Substitutions in a minibinder against a RiboL-PSP-HEPN domain-containing protein

The target is a RiboL-PSP-HEPN domain-containing protein from Pseudomonadota.

Target sequence: MSFYQRIDNAIEICRQHVNQLDPTNIKDKELETYLVAGLVVLIVSEYEEYLESLFSKRADLCGDLHAANYIKKTLSQKFRSPDLSKINETLSRFDGVYKESFLNNIENSPEHAAWDSLMKARHAVVHKKGSLNLTFGELHQKYPLTKAVISQVESVLGVTS

Starting binder: DDDDKDDRRAKLFRAAADELIDRLKKLLAEAGNLTPAEYRKKLKQEFKAFTETLKKIDEEDKQ

Here is the predicted structure of the unmutated complex.
Amino acid sequence: MSFYQRIDNAIEICRQHVNQLDPTNIKDKELETYLVAGLVVLIVSEYEEYLESLFSKRADLCGDLHAANYIKKTLSQKFRSPDLSKINETLSRFDGVYKESFLNNIENSPEHAAWDSLMKARHAVVHKKGSLNLTFGELHQKYPLTKAVISQVESVLGVTS
Amino acid sequence: DDDDKDDRRAKLFRAAADELIDRLKKLLAEAGNLTPAEYRKKLKQEFKAFTETLKKIDEEDKQ
């Protein structure tokens, strides 16, 4: 099962719970917030794993086992919380042209904003610093947009799963 | 090592989210046999367990 299928299944489960809640009831809005928190942690975790695998695959293309292993070990220890700054930094370490291509296609886009919103939400959940103000409806709208960031990394690196 | 700790923390958060989603799936299967009050109580219990797990992971990082 692809990671997108795992995410889609989780979203559907949470949607069915949200449909049983009263959107005008304060206690039900609190319960919705917890559903969104679980989804955010899951989605970002799936994206972290997949992005790391893309960079690892790109490293393997160099054809030098020892250099590729060095890169992969560094990625596995340091590639966490993949905000756009982290993605840009990692791309530029392979080639500055990769970073430029990525930014040219994603900068100042709705997809860029959706990704930032998702990472901010994940930070709020994990570090307890600030309210999670993302509704289920907002997450449901933003999540499809975040896929473009993944696709753009695939395109720039010339790799897929 | 801070890098190993961050990797372990990320895996624990994912495991907590996976467990929450699994328990929510099971609750949907029984929801038709519950009153609205019973349903909301069970849902709140699942979130209490989830947030306690996240809190434990945070507390282990402070060691």

All structures and binding outcomes here are computed predictions, and none has been measured in an experiment.

Mutant 1. The substitution is tyrosine 39 to leucine, in the binder's second helix. Tyr39 hydrogen bonds to target His17 and lies against His17 and Gln20. With leucine, the binder's predicted hold on the target loosens sharply. The model finds no reliable placement for it. Leucine has neither the hydroxyl nor the flat ring, and this site probably needs one or both.

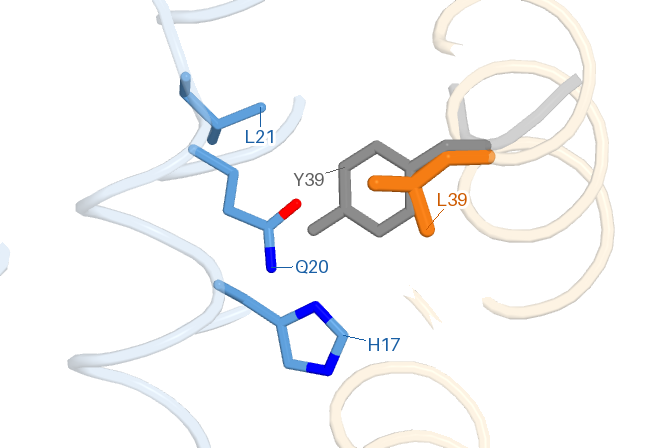
Tyrosine 39 to leucine, overlaid on the earlier pose near target His17, Gln20 and Leu21, with the old side chain gray, the new one orange and target residues blue. Throughout, dashed lines are the polar contacts of just the one model drawn; only those that persist from model to model count as bonds in the text.

Mutant 2. This combines lysine 25 to valine, in the first helix, with arginine 40 to asparagine. Lys25 rests on target Ile13, while Arg40 reaches the target's Gln20 backbone, Asp28 and Leu31. Computationally, this binder compares very unfavorably with the running best, still the starting design. The pose moves, and although Val25 keeps Ile13, Asn40 only grazes Gln20. Losing arginine's length and its salt bridge to Asp28 is the likelier cause.

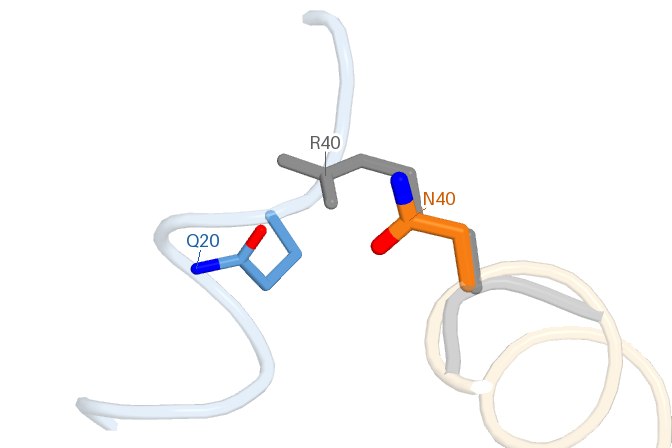
Arginine 40 to asparagine beside target Gln20, with the old binder overlaid on the new pose.

Mutant 3. The substitutions are aspartate 7 to glutamate, leucine 28 to serine and tyrosine 39 to arginine. Asp7 only brushes target Ser76, but Leu28 covers target Ile13, Gln16 and His17, and Tyr39 also holds His17. Against the running best, this variant loses heavily on predicted affinity. No dependable pose emerges. Removing two of His17's partners could explain that, though the effects cannot be separated.

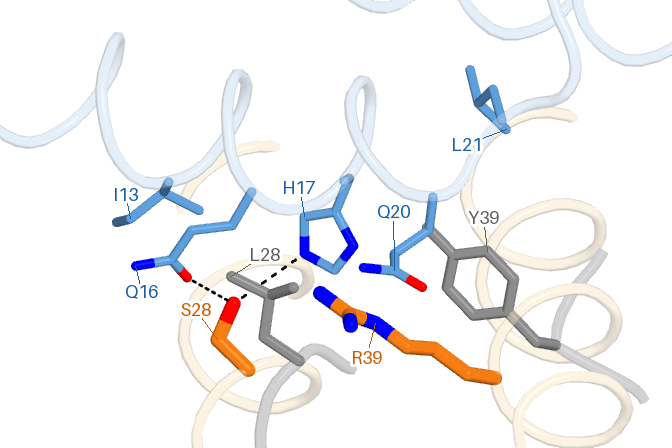
Leucine 28 to serine and tyrosine 39 to arginine near target Ile13, Gln16, His17 and Gln20.

Mutant 4. This takes aspartate 3 to serine, phenylalanine 47 to methionine and phenylalanine 50 to leucine. On the target, Asp3 touches Gln77, Phe47 meets Leu31, Tyr34 and Leu35, and Phe50 covers Gly38. Together the substitutions weaken predicted binding. Met47 keeps all three partners, Ser3 has no lasting contact, and Leu50 leaves Gly38. Glycine leaves a hollow that a ring may fill better than leucine, though binder Arg14 also loses its salt bridge to target Glu49.

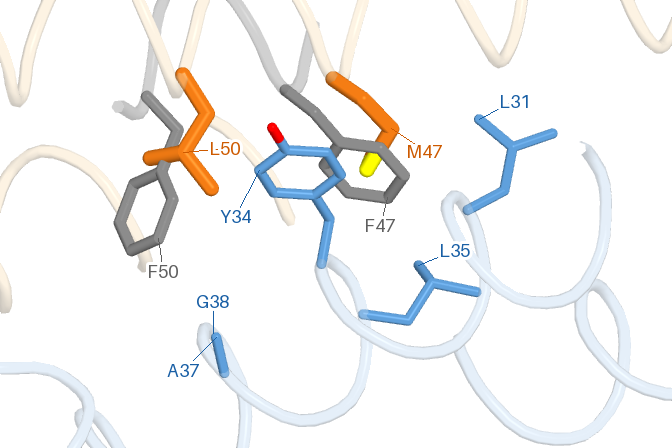
Phenylalanine 47 to methionine and phenylalanine 50 to leucine near target Leu31, Tyr34, Leu35 and Gly38.

Mutant 5. The substitution is leucine 43 to tyrosine, at a second-helix position that sits against target Leu31. The variant is predicted to be a much worse binder than the running best. It cannot be docked with confidence, plausibly because the space is too tight for a large ring with a polar tip.

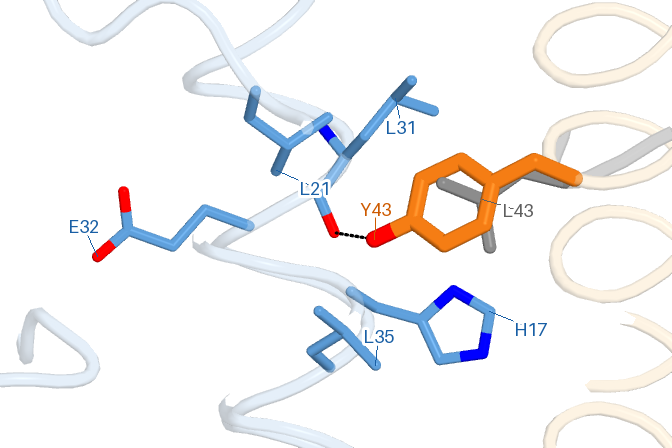
Leucine 43 to tyrosine among target His17, Leu21, Leu31 and Leu35.

Mutant 6. This pairs lysine 25 to tyrosine with leucine 43 to isoleucine. The old residues touch target Ile13 and Leu31, respectively. With both substitutions, the modelled hold on the target loosens greatly. Again the placement is uncertain. Isoleucine matches leucine in size but branches nearer the backbone, so shape may matter at 43, although the bulky Tyr25 could equally be responsible.

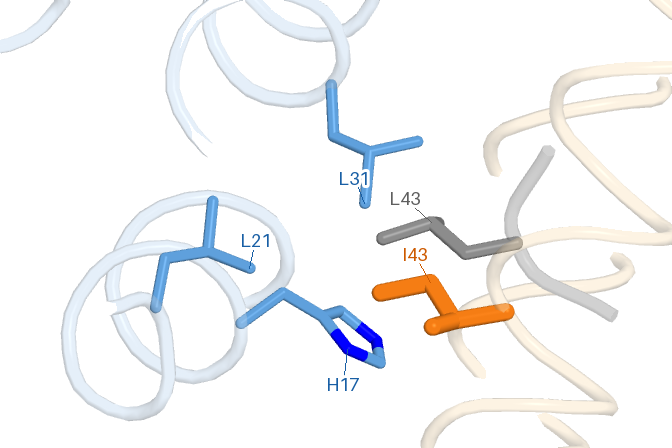
Leucine 43 to isoleucine near target His17, Leu21 and Leu31.

Mutant 7. The substitution is alanine 10 to lysine, in the first helix, where alanine scarcely reaches target Glu48 and Arg80. Computationally, the binder carrying lysine binds more favorably than the running best and replaces it. Lys10 lies along target Glu48, forms a salt bridge with Glu52 and hydrogen bonds to the backbone of Ser76 and Phe79. A long, positive side chain apparently suits this acidic patch.

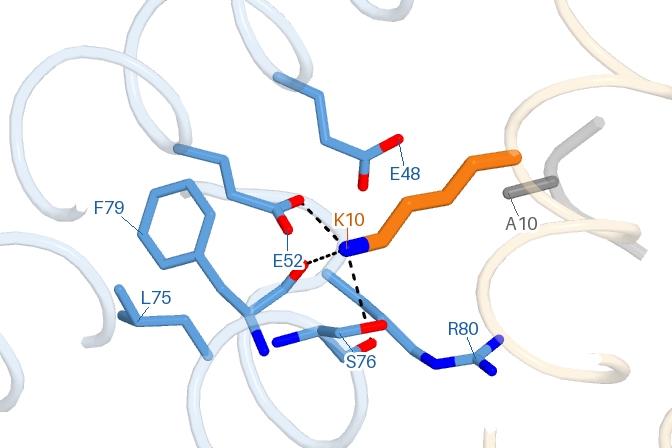
Alanine 10 to lysine with target Glu48, Glu52, Ser76, Phe79 and Arg80.

Mutant 8. This combines lysine 44 to leucine with aspartate 58 to asparagine, both in the second helix. Lys44 skims target Leu31, and Asp58 skims target Val126 and His127. Against the running best, the variant wins on predicted affinity, and both substitutions are kept. Leu44 settles onto Leu31 and Tyr34, a hydrophobic surface that should favor leucine over a charge. Asn58 hydrogen bonds to the Val126 backbone, so either substitution could supply the gain.

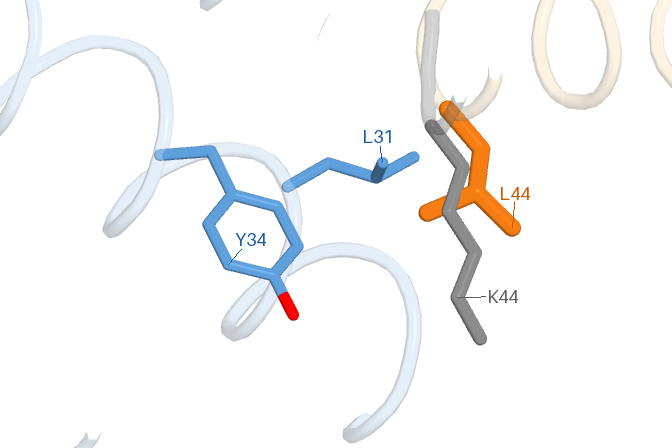
Lysine 44 to leucine beside target Leu31 and Tyr34.

Mutant 9. The substitution is alanine 17 to arginine, midway along the first helix, where alanine nestles against target Val41 and Leu42. Arginine severely weakens predicted binding. The model cannot settle on a pose. The two helices probably approach too closely here to admit a long, charged side chain.

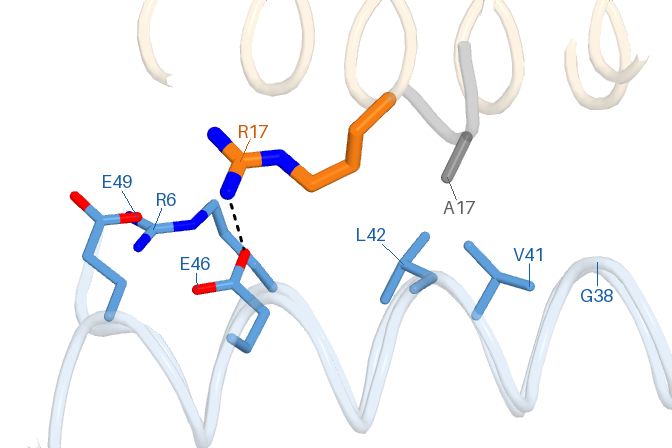
Alanine 17 to arginine near target Gly38, Val41, Leu42 and Glu46.

Mutant 10. The substitutions are arginine 14 to serine and leucine 43 to valine. Arg14 touches target Ser45 and forms salt bridges with Glu46 and Glu49, despite the target's Arg6 nearby; Leu43 contacts target Leu31. The variant is computed to be a far poorer binder than the running best. Ser14 hardly reaches Ser45 and makes neither bridge, a likely cost. Val43 retains Leu31, but binder Arg40 loses its bond to the target's Gln20 backbone, so both sites may contribute.

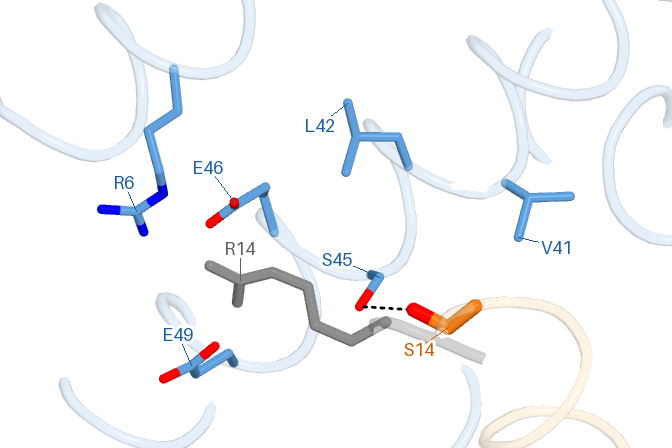
Arginine 14 to serine near target Arg6, Ser45, Glu46 and Glu49.

Mutant 11. This takes threonine 51 to leucine, leucine 54 to aspartate and lysine 55 to aspartate, late in the second helix. Thr51 and Lys55 have no consistent partner, and Leu54 just brushes target Val125. With all three, the predicted hold tightens, making this the running best. The pose shifts: Leu51 meets target Ala37, Asp54 touches Val41 and forms a salt bridge with Arg122, and Asp55 rests against Lys128. Acids beside basic target residues, plus extra hydrophobic contact, plausibly share the credit.

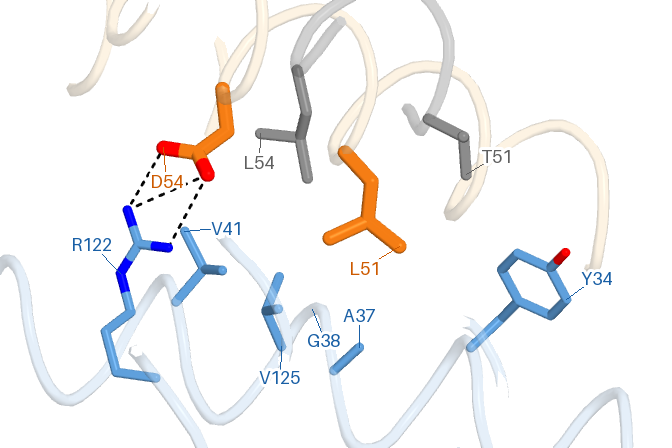
Threonine 51 to leucine and leucine 54 to aspartate near target Ala37, Val41, Arg122 and Val125.

Mutant 12. The substitution is phenylalanine 47 to methionine, alone. Phe47 now contacts target Cys14, Tyr34, Leu35 and Gly38. Computationally, this binder performs comparably to the running best, which stays. Met47 keeps Tyr34 and Leu35, while binder Leu43 also picks up Leu35. A large hydrophobic side chain seems sufficient, suggesting that mutant 4 suffered from its other substitutions, albeit in a different background.

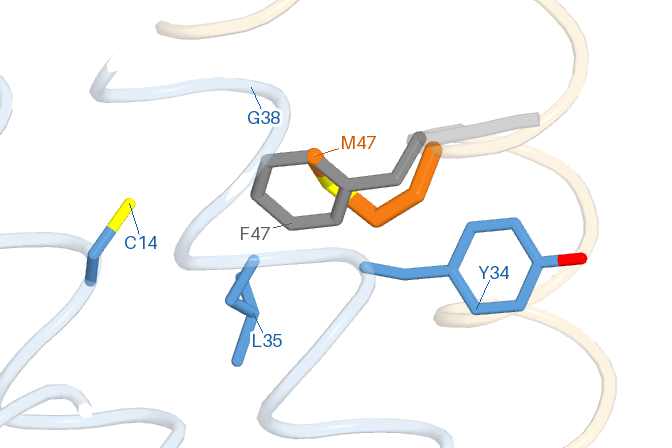
Phenylalanine 47 to methionine with target Cys14, Tyr34, Leu35 and Gly38.

Mutant 13. This combines leucine 43 to serine, leucine 44 to isoleucine and aspartate 61 to leucine. On the target, Leu43 touches His17 and Leu31, Leu44 touches Leu31 and Tyr34, and Asp61 forms a salt bridge with Arg80. Against the running best, the variant loses badly on modelled affinity. Ile44 keeps its partners and adds Glu30, but Ser43 gives up His17 and Leu61 leaves Arg80. An underfilled position 43 and the missing bridge are both reasonable suspects.

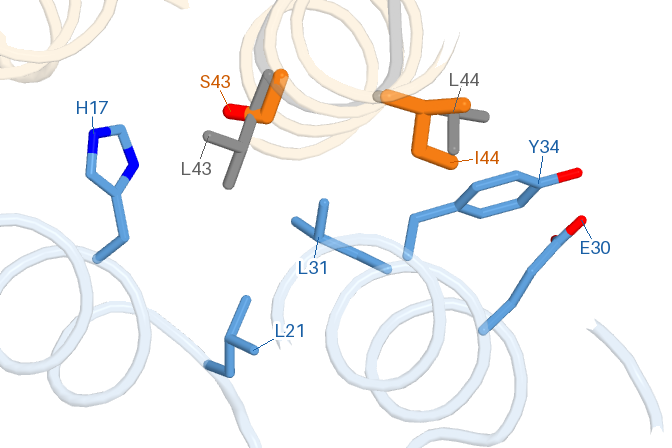
Leucine 43 to serine and leucine 44 to isoleucine near target His17, Glu30, Leu31 and Tyr34.

Mutant 14. The substitution is leucine 51 to asparagine, where leucine lies against target Ala37. Asparagine weakens predicted binding. The pose moves, Asn51 touches target Tyr34 instead, and contacts near the binder's N-terminus rearrange. A polar amide probably suits Ala37's methyl group poorly, which supports a role for Leu51 in mutant 11.

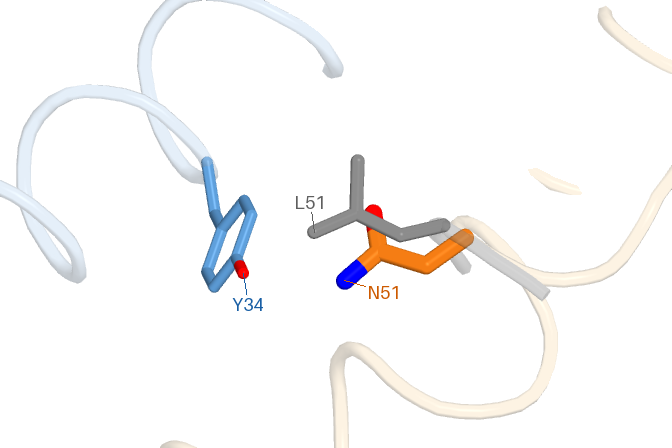
Leucine 51 to asparagine beside target Tyr34, with the old binder overlaid on the new pose.

Mutant 15. The substitutions are aspartate 6 to glutamine, alanine 37 to glutamate and lysine 56 to glutamate. Asp6 forms a salt bridge with target Arg80 but sits near the like-charged Glu52; the other two make no regular contact. The variant is predicted to bind about as well as the running best and is not kept. Gln6 hydrogen bonds to Arg80, while both new glutamates stay off the target. Dropping an attraction and a repulsion together may cancel out.

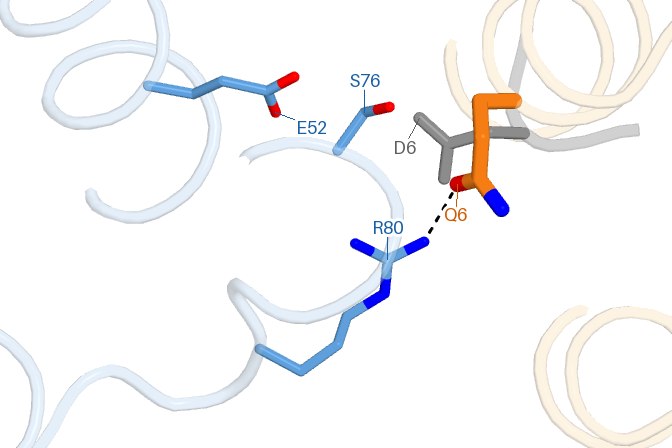
Aspartate 6 to glutamine near target Glu52, Ser76 and Arg80.

Mutant 16. This pairs aspartate 6 to glutamine with alanine 31 to arginine. Asp6 lies between target Glu52 and Arg80, and Ala31, ending the first helix, has no stable partner. With these, the predicted hold is essentially unchanged, so the running best stands. Gln6 only grazes target Ser76, while Arg31 touches and hydrogen bonds to target Gln20. Such an exposed bond may add little, since water competes for it.

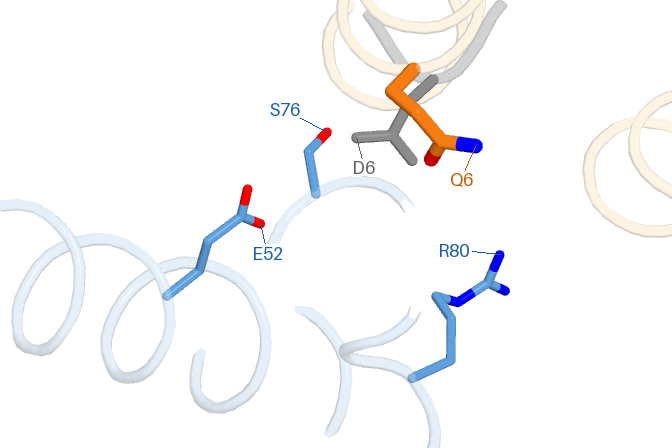
Aspartate 6 to glutamine with target Glu52, Ser76 and Arg80.

Mutant 17. This takes aspartate 2 to asparagine, leucine 43 to arginine and leucine 51 to glutamate. Asp2 hydrogen bonds to target Gln77, Leu43 contacts target His17 and Leu31, and Leu51 contacts target Ala37. Computationally, this binder fares far worse than the running best. No trustworthy pose is found. Putting charges into two hydrophobic contacts is the probable reason, though neither is tested alone.

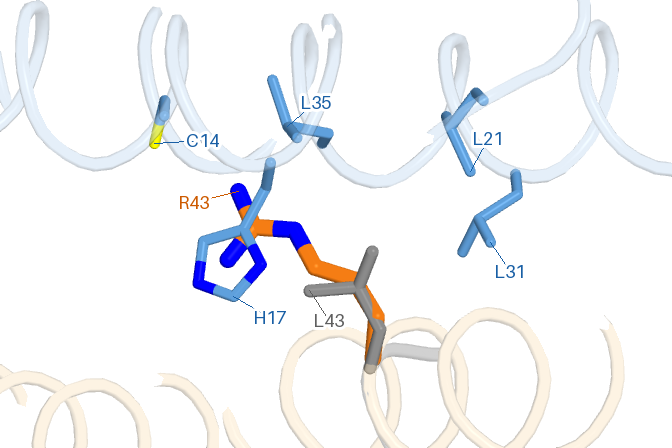
Leucine 43 to arginine, overlaid on the earlier pose near target His17, Leu21, Leu31 and Leu35.

Mutant 18. The substitutions are aspartate 3 to glutamate, aspartate 6 to glutamine and alanine 31 to arginine. Asp3 and Asp6 form salt bridges with target Lys73 and Arg80, respectively, and Ala31 is free. Against the running best, the variant roughly ties on predicted affinity and is not adopted. Glu3 loses Lys73, Gln6 merely brushes target Gln77, and Arg31 again bonds to target Gln20. Since mutant 16 also ties, the Lys73 bridge seems dispensable.

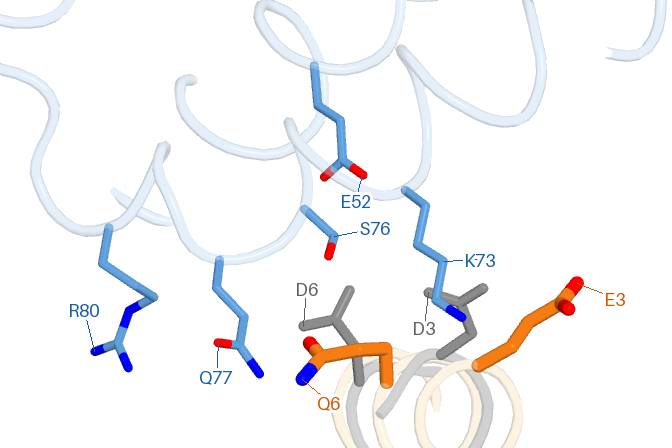
Aspartate 3 to glutamate and aspartate 6 to glutamine near target Glu52, Lys73, Gln77 and Arg80.

The best design overall is mutant 11, carrying Lys10, Leu44, Leu51, Asp54, Asp55 and Asn58. It is predicted to bind far better than the starting design, with a confidently modelled interface.

Final binder: DDDDKDDRRKKLFRAAADELIDRLKKLLAEAGNLTPAEYRKKLLQEFKAFLETDDKINEEDKQ

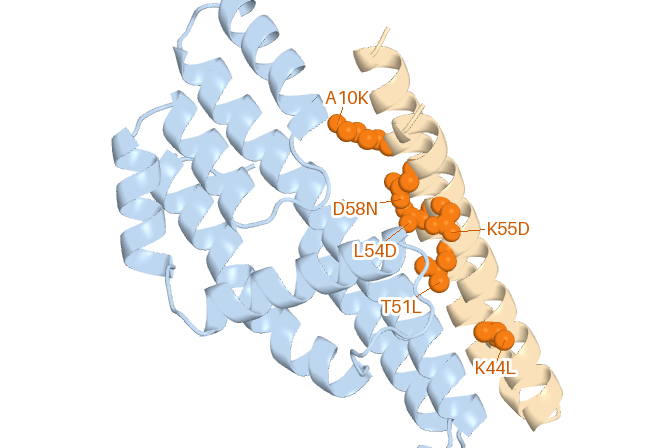
The whole final complex, with the target pale blue, the binder pale orange and side chains that differ from the start as orange spheres.

The predictions favor a closely fitted hydrophobic core. Binder Leu28, Tyr39 and Leu43 surround target His17, with tyrosine supplying a hydrogen bond. Leucine at binder 44 and 51, phenylalanine or methionine at 47, and probably a ring at 50 suit the target helix from Leu31 to Val41.

Around that core, the predictions favor complementary charges: binder Lys10 for target Glu52, Arg14 for Glu46 and Glu49, Arg40 for Asp28, and Asp54 for Arg122. Only Lys10 is tested alone. Binder positions 3, 6, 31, 37 and 56 appear tolerant of the substitutions tried.

They argue against bulk at binder position 17, a polar residue at 51, and replacing Tyr39 or Leu43. Every mutant altering either of those two is predicted to bind far worse, though most carry other substitutions too.